User: I am looking at a 72-residue minibinder for the molybdopterin synthase catalytic subunit from a Phycisphaerae bacterium.

Target: MAARGGNPRAETVGASSMSRELNVDTQRGYHELMEDAHERFDVQLTDGPVPDARIAHAAGGGICTFEGVTRPESHPEHGPLRSLEYEAYRPMAHRMMAELATAAADRWPCHSIIIHHSIGEVPVGERSVFIGVDCDHRADAFEACRWLIDTLKERVPIWKRERWEGGSTWVEGERIATGAS

Starting binder: MSEMEDFFVSALDVSEEKQERIKEKVREIVERSKSFKSLQELVNAVEQMGEEEGLSREKTILLKWLANKLAS

Backbone model:
Amino acid sequence: MAARGGNPRAETVGASSMSRELNVDTQRGYHELMEDAHERFDVQLTDGPVPDARIAHAAGGGICTFEGVTRPESHPEHGPLRSLEYEAYRPMAHRMMAELATAAADRWPCHSIIIHHSIGEVPVGERSVFIGVDCDHRADAFEACRWLIDTLKERVPIWKRERWEGGSTWVEGERIATGAS
Amino acid sequence: MSEMEDFFVSALDVSEEKQERIKEKVREIVERSKSFKSLQELVNAVEQMGEEEGLSREKTILLKWLANKLAS
Repeated sequence: MAARGGNPRAETVGASSMSRELNVDTQRGYHELMEDAHERFDVQLTDGPVPDARIAHAAGGGICTFEGVTRPESHPEHGPLRSLEYEAYRPMAHRMMAELATAAADRWPCHSIIIHHSIGEVPVGERSVFIGVDCDHRADAFEACRWLIDTLKERVPIWKRERWEGGSTWVEGERIATGAS
Repeated sequence: MSEMEDFFVSALDVSEEKQERIKEKVREIVERSKSFKSLQELVNAVEQMGEEEGLSREKTILLKWLANKLAS
């Protein structure tokens, strides 16, 4: 554990009590290793809101996390937002999320990566995505985490629709939406 | 032939003949979508095509996402 990269811990977005559990029983995980990429990557599609998650091994000094949460909004015709509903062809979405984890670890020396994303309904106030990275240094943690969420939103085929009190609409996505390209 | 079309359609785990037919239908839907009045019309067209091709609901979801990306 005495990695020279005893980074100041990166401020995690939504640093929760879950982060503290990363130090239980698995503290020696660095020696157990980075030999099996599947053990370093925790990639999941979750039915409904993403539960609290944490980095399983706290081997590095820089942990960065991102949480996407359904914001309250109002539609001029349909009223307040109730939830977002996500759908995907799960085998492909999962494969692509795992490929993103691999690509991030190839660019930044991450000890572990978590990518969790919801499928199905996520009410206002609930989490739809959690990304966590554990790197030796905070700069790598910030860069990898940012790249992961941006690339997930751009490339992974998970689509959402808005469920309002009075109706539903499809979200055109960040771009290349009809009329927005 | 878009590389995006090839990449995503190949993930459907169907014959190459069916992949080519699906790509042609997706392109046709995307072209027609220029005159659609709502995104729901695009969704409906892709769902109808998925049904005609005997695709599962989940595989059709991928094609809806793809068509929307291509129509943008």

How does it sit?

Reply: All structures and binding outcomes here come from computational prediction, not measurement. Residues numbered up to 72 are the binder's, and higher numbers are the target's.

Helix 1 puts F7 and F8 against the target's helical M92 and M96. Helix 3 rests L39 and V43 on W159 and W170. Helix 4 runs across Y89, P157 and W159, with W65 packing along R155 to W159 and K69 hydrogen bonding to the backbone of E154. Each variant is compared with the template, the best design so far.

User: What does L39K do?

Reply: Predicted affinity rises, and this becomes the template. In helix 3, the leucine packs on the target's W159, W170 and E172, whereas lysine leaves the tryptophans and lies against V171 and E172. A11 gains a backbone hydrogen bond to Y89, while the Q40 bond to W170 and the K64 salt bridge with E87 disappear. Lysine is plausible beside an acidic loop, but these mixed changes do not clearly explain the gain.

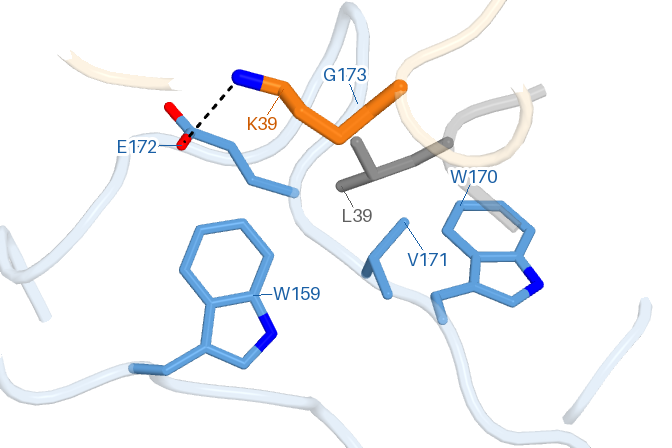
L39K near the target's W159, W170, V171 and E172, with the old side chain gray, the new one orange and target residues blue. These views use one predicted model apiece and draw its polar contacts as dashes; the text follows the consensus of the predictions, so the two can differ.

User: How about I61V, in helix 4?

Reply: It increases predicted affinity and is carried forward. Isoleucine packs on the target's E87 and A88, and valine on E87 and W159. E58 also gains a hydrogen bond to the backbone of R90. The shorter hydrophobic side chain may let the helix settle better against the target's strands.

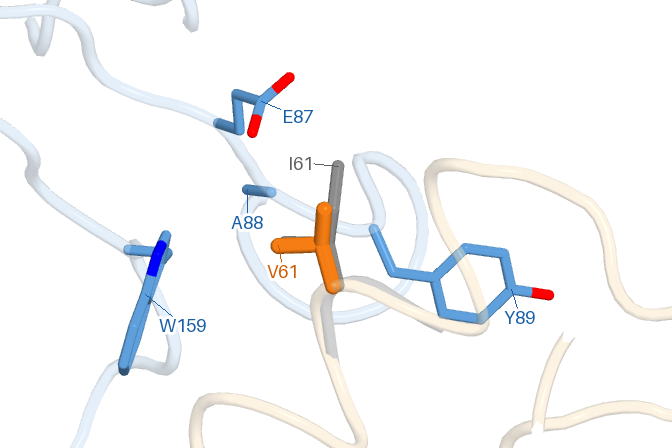
I61V with the target's E87, A88, Y89 and W159.

User: And A11G together with L62Q?

Reply: Predicted affinity rises, so the template takes both. In helix 1, A11 packs on the target's M92 and bonds to Y89 through its backbone, while glycine only grazes them. In helix 4, glutamine keeps the leucine's contacts with Y89, M92 and P157. New hydrogen bonds link W65 to the V156 backbone and Q40 to E172, and K64 is no longer close to the like-charged R161. The fit may be better overall, but neither mutation can be credited alone.

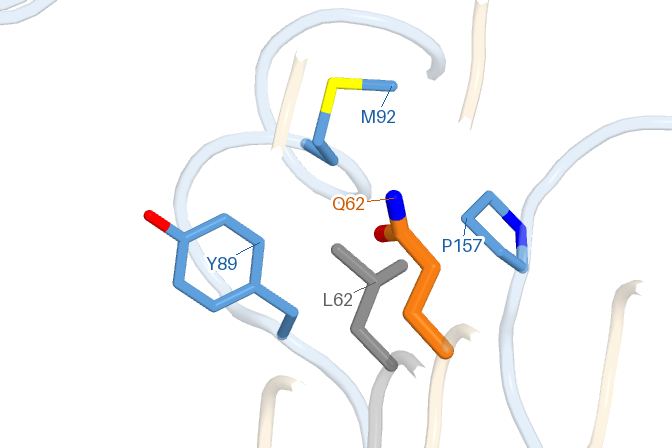
L62Q with the target's Y89, M92 and P157.

User: What happens with K39L on this template?

Reply: Predicted affinity is essentially unchanged, and K39 stays. By now the lysine has a backbone hydrogen bond to the target's E172 and a salt bridge with E174. Leucine instead packs on W159 and the stretch from E172 to I176. Broader packing may offset the lost polar contacts, so the charge seems dispensable in this setting.

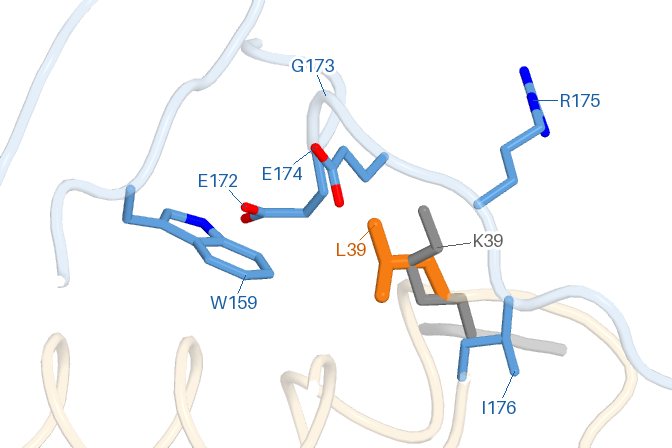
K39L with the target's W159 and E172 through I176.

User: What about F8H?

Reply: Predicted affinity falls sharply, and the binder has no reliable placement. F8, in helix 1, packs on the target's M92, M96 and P157. Histidine is smaller and more polar, so it probably suits this hydrophobic patch poorly.

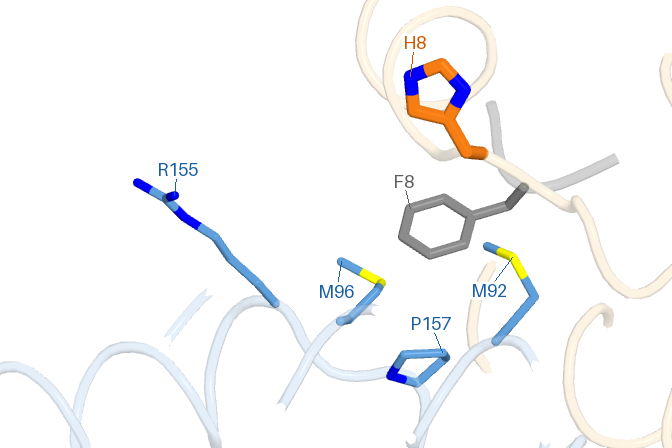
F8H laid onto the template's pose, near the target's M92, M96, R155 and P157.

User: Suppose E58R is combined with K64E.

Reply: There is a large decrease in predicted affinity, with no trustworthy pose. In helix 4 of the template, E58 packs on the target's A88 and Y89 and forms a salt bridge with R90, while K64 lies on W159. Arginine could repel R90, and glutamate could repel the nearby E87, but either charge reversal might be responsible.

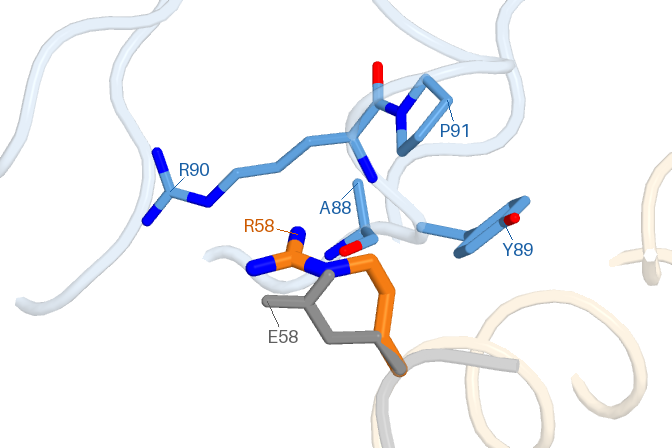
E58R laid onto the template's pose, beside the target's A88, Y89, R90 and P91.

User: How does K39M fare?

Reply: Predicted affinity decreases. Methionine packs on the target's W159, W170 and E172, without the lysine's hydrogen bond or salt bridge. V61 also leaves W159. Since leucine is tolerated here, lost charge alone is an unlikely cause, and methionine's packing may simply compensate less well.

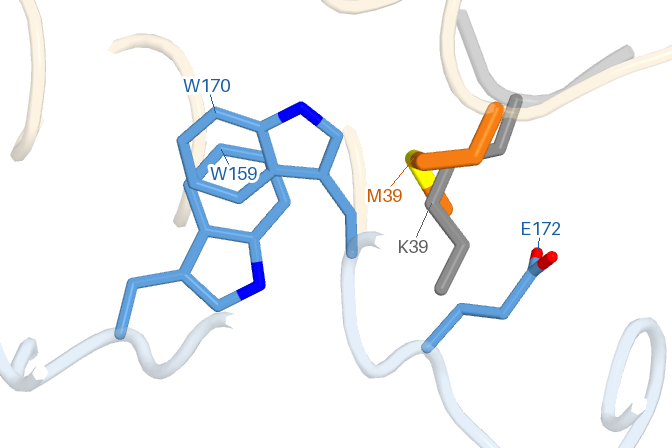
K39M by the target's W159, W170 and E172, with the old binder laid onto the new pose.

User: What does L12Y give?

Reply: A steep fall in predicted affinity. L12, in helix 1, packs on the target's Y89. With tyrosine the binder sits differently, and the new residue makes no consistent target contact. The ring may be too bulky for the original arrangement.

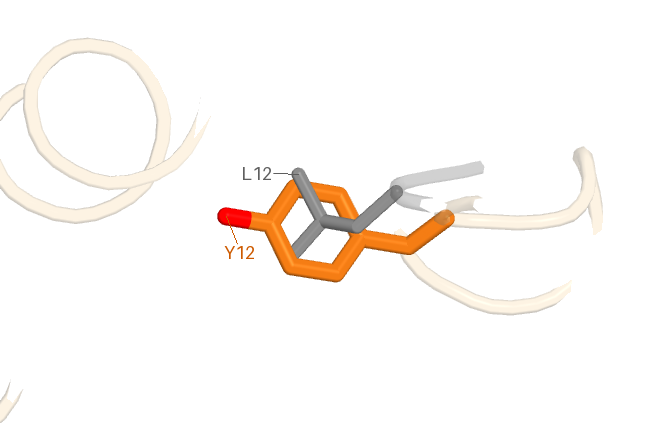
L12Y with the old binder laid onto the new pose and no target residue close enough to draw.

User: And K69S, toward the end of helix 4?

Reply: Predicted affinity falls a long way. The lysine forms a salt bridge and a hydrogen bond with the target's E154, and packs on R175 despite their like charges. Serine has no lasting contact with the target. It is probably too short to reach E154, and it has no charge to pair with it.

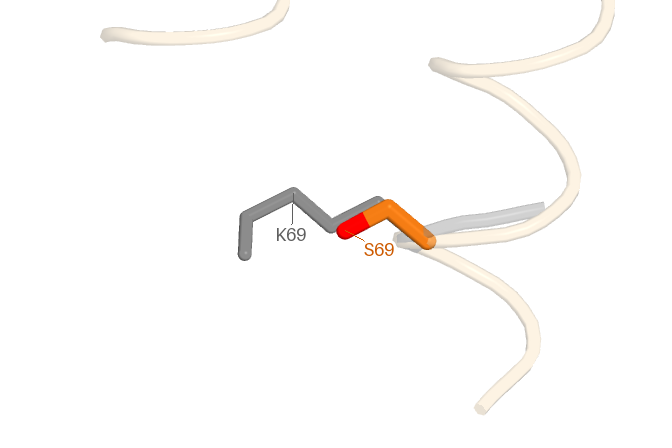
K69S with the old binder laid onto the new pose and no target residue within drawing range.

User: What if G11L comes with K69E?

Reply: Predicted affinity decreases greatly. The binder adopts another pose, in which position 11 goes from grazing the target's Y89 and M92 to packing on W159 and R175. E69 leaves E154, packing on M92 and forming a salt bridge with R95. Crowding at 11 or repulsion from E154 could drive the move, and this variant cannot separate them.

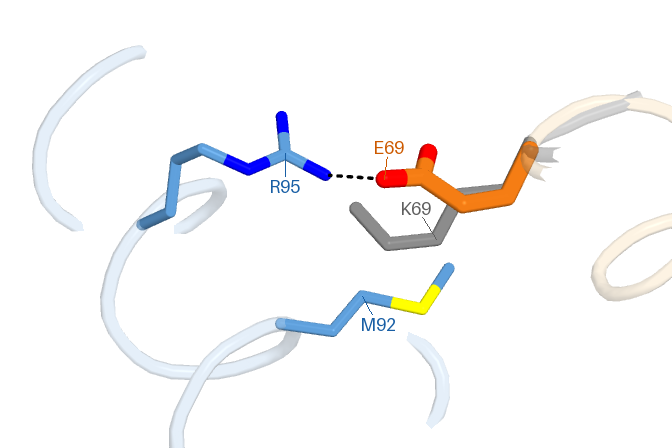
K69E by the target's M92 and R95, with the old binder laid onto the new pose.

User: What about E58N with K59F?

Reply: The pair brings a large fall in predicted affinity, and the pose is uncertain. Both original helix 4 residues pack on the target's Y89, and E58 pairs with R90. Neutral asparagine cannot keep that salt bridge, and phenylalanine may crowd Y89. Both variants that replace E58 do badly, but each carries a second mutation.

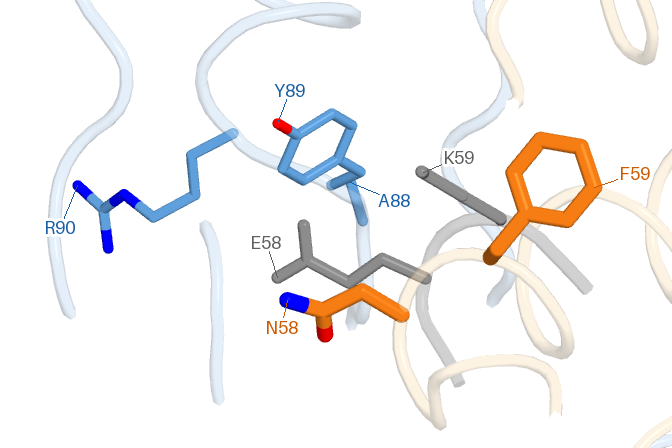
E58N and K59F with the target's A88, Y89 and R90.

User: How does L12F compare with the template?

Reply: Its predicted affinity falls far below the template's. Phenylalanine still packs on the target's Y89, as leucine does, but W65 loses its bond to V156, and K39 and Q40 lose contacts with E172. Together with L12Y, this suggests that an aromatic ring fits position 12 poorly, with or without a hydroxyl.

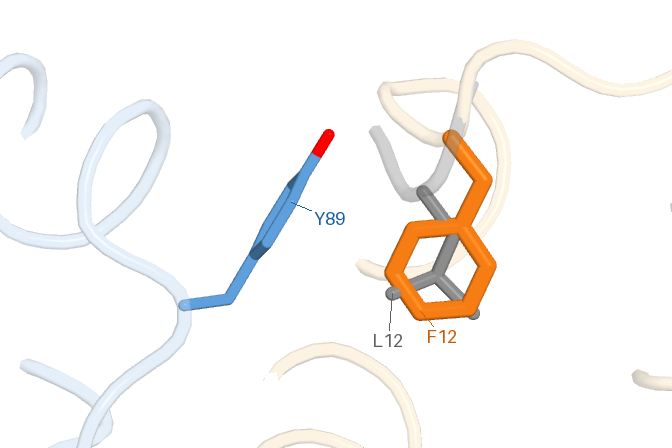
L12F beside the target's Y89.

User: And Q62W plus W65V, both in helix 4?

Reply: Predicted affinity decreases sharply. W62 keeps the glutamine's contacts and adds the target's M96, but the pose shifts and F8 loses M92 and M96. V65 touches P157 and W159, giving up the tryptophan's packing on R155, V156 and R175 and its hydrogen bond. W62 may displace F8, and V65 may leave a gap, though their separate effects are unknown.

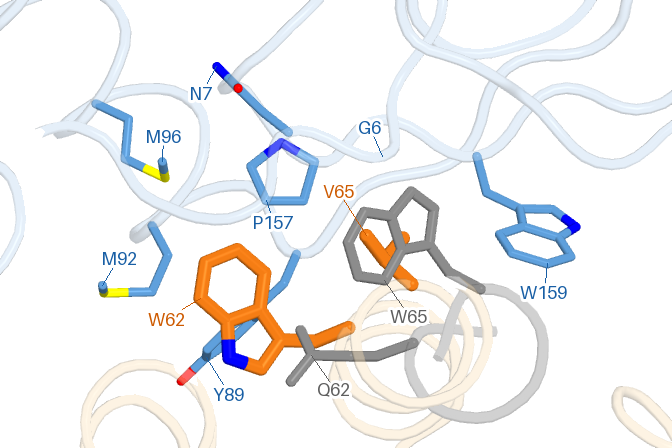
Q62W and W65V near the target's Y89, M92, M96, P157 and W159.

User: What does K64W do?

Reply: It causes a large decrease in predicted affinity. Both side chains pack on the target's W159 from helix 4, while K39 and Q40 lose contacts with E172. A rigid ring may fit worse than a flexible lysine, but the contacts do not explain so large a change.

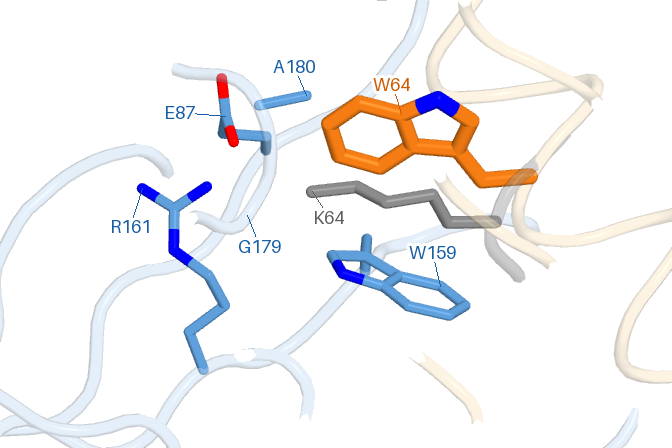
K64W near the target's E87, W159 and R161.

User: How about D13E, in the loop after helix 1?

Reply: Predicted affinity holds about level, so the template keeps D13. Either acidic residue only brushes the target's Y89. The K39 packing and Q40 bond with E172 vanish here too, which suggests that losing them does not by itself explain the falls in other variants.

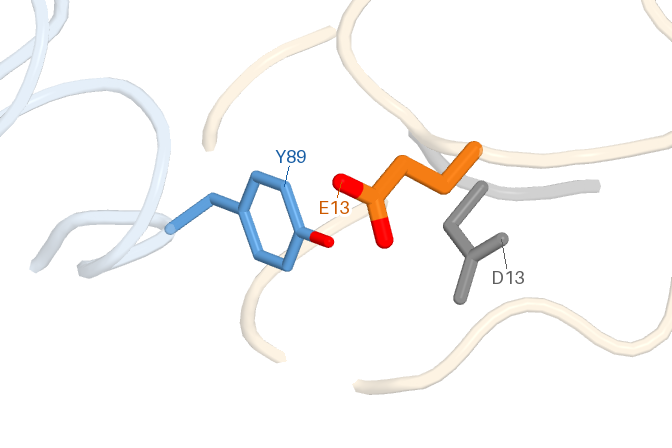
D13E beside the target's Y89.

User: Which design is best overall?

Reply: The one carrying A11G, L39K, I61V and L62Q. Its predicted affinity is far above that of the start, and its interface is modelled with confidence.

Final binder: MSEMEDFFVSGLDVSEEKQERIKEKVREIVERSKSFKSKQELVNAVEQMGEEEGLSREKTVQLKWLANKLAS

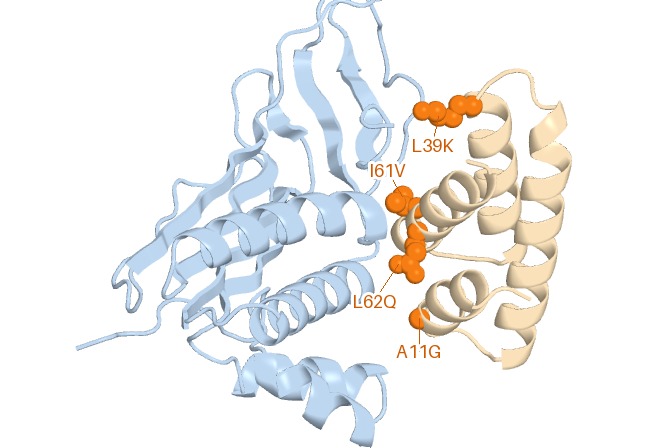
The whole final complex, with the target pale blue, the binder pale orange and side chains that differ from the start as orange spheres.

User: What does this target want from a binder?

Reply: The predictions favor hydrophobic packing flanked by matched charges. Single mutations support phenylalanine at binder position 8 on the M92, M96 and P157 patch, leucine at 12 against Y89, and a compact valine at 61. They also support lysine at 64 along W159 and a long, positive side chain at 69 to reach E154.

With less certainty, since the evidence comes from paired mutations, they favor an acid at 58 facing R90, tryptophan at 65 by V156 and P157, and glycine at 11 with glutamine at 62. Position 39 accepts lysine or leucine, and 13 accepts either acid.

They disfavor histidine at 8, aromatic rings at 12, methionine at 39, tryptophan at 64 and serine at 69, and they suggest caution over reversing charges along helix 4.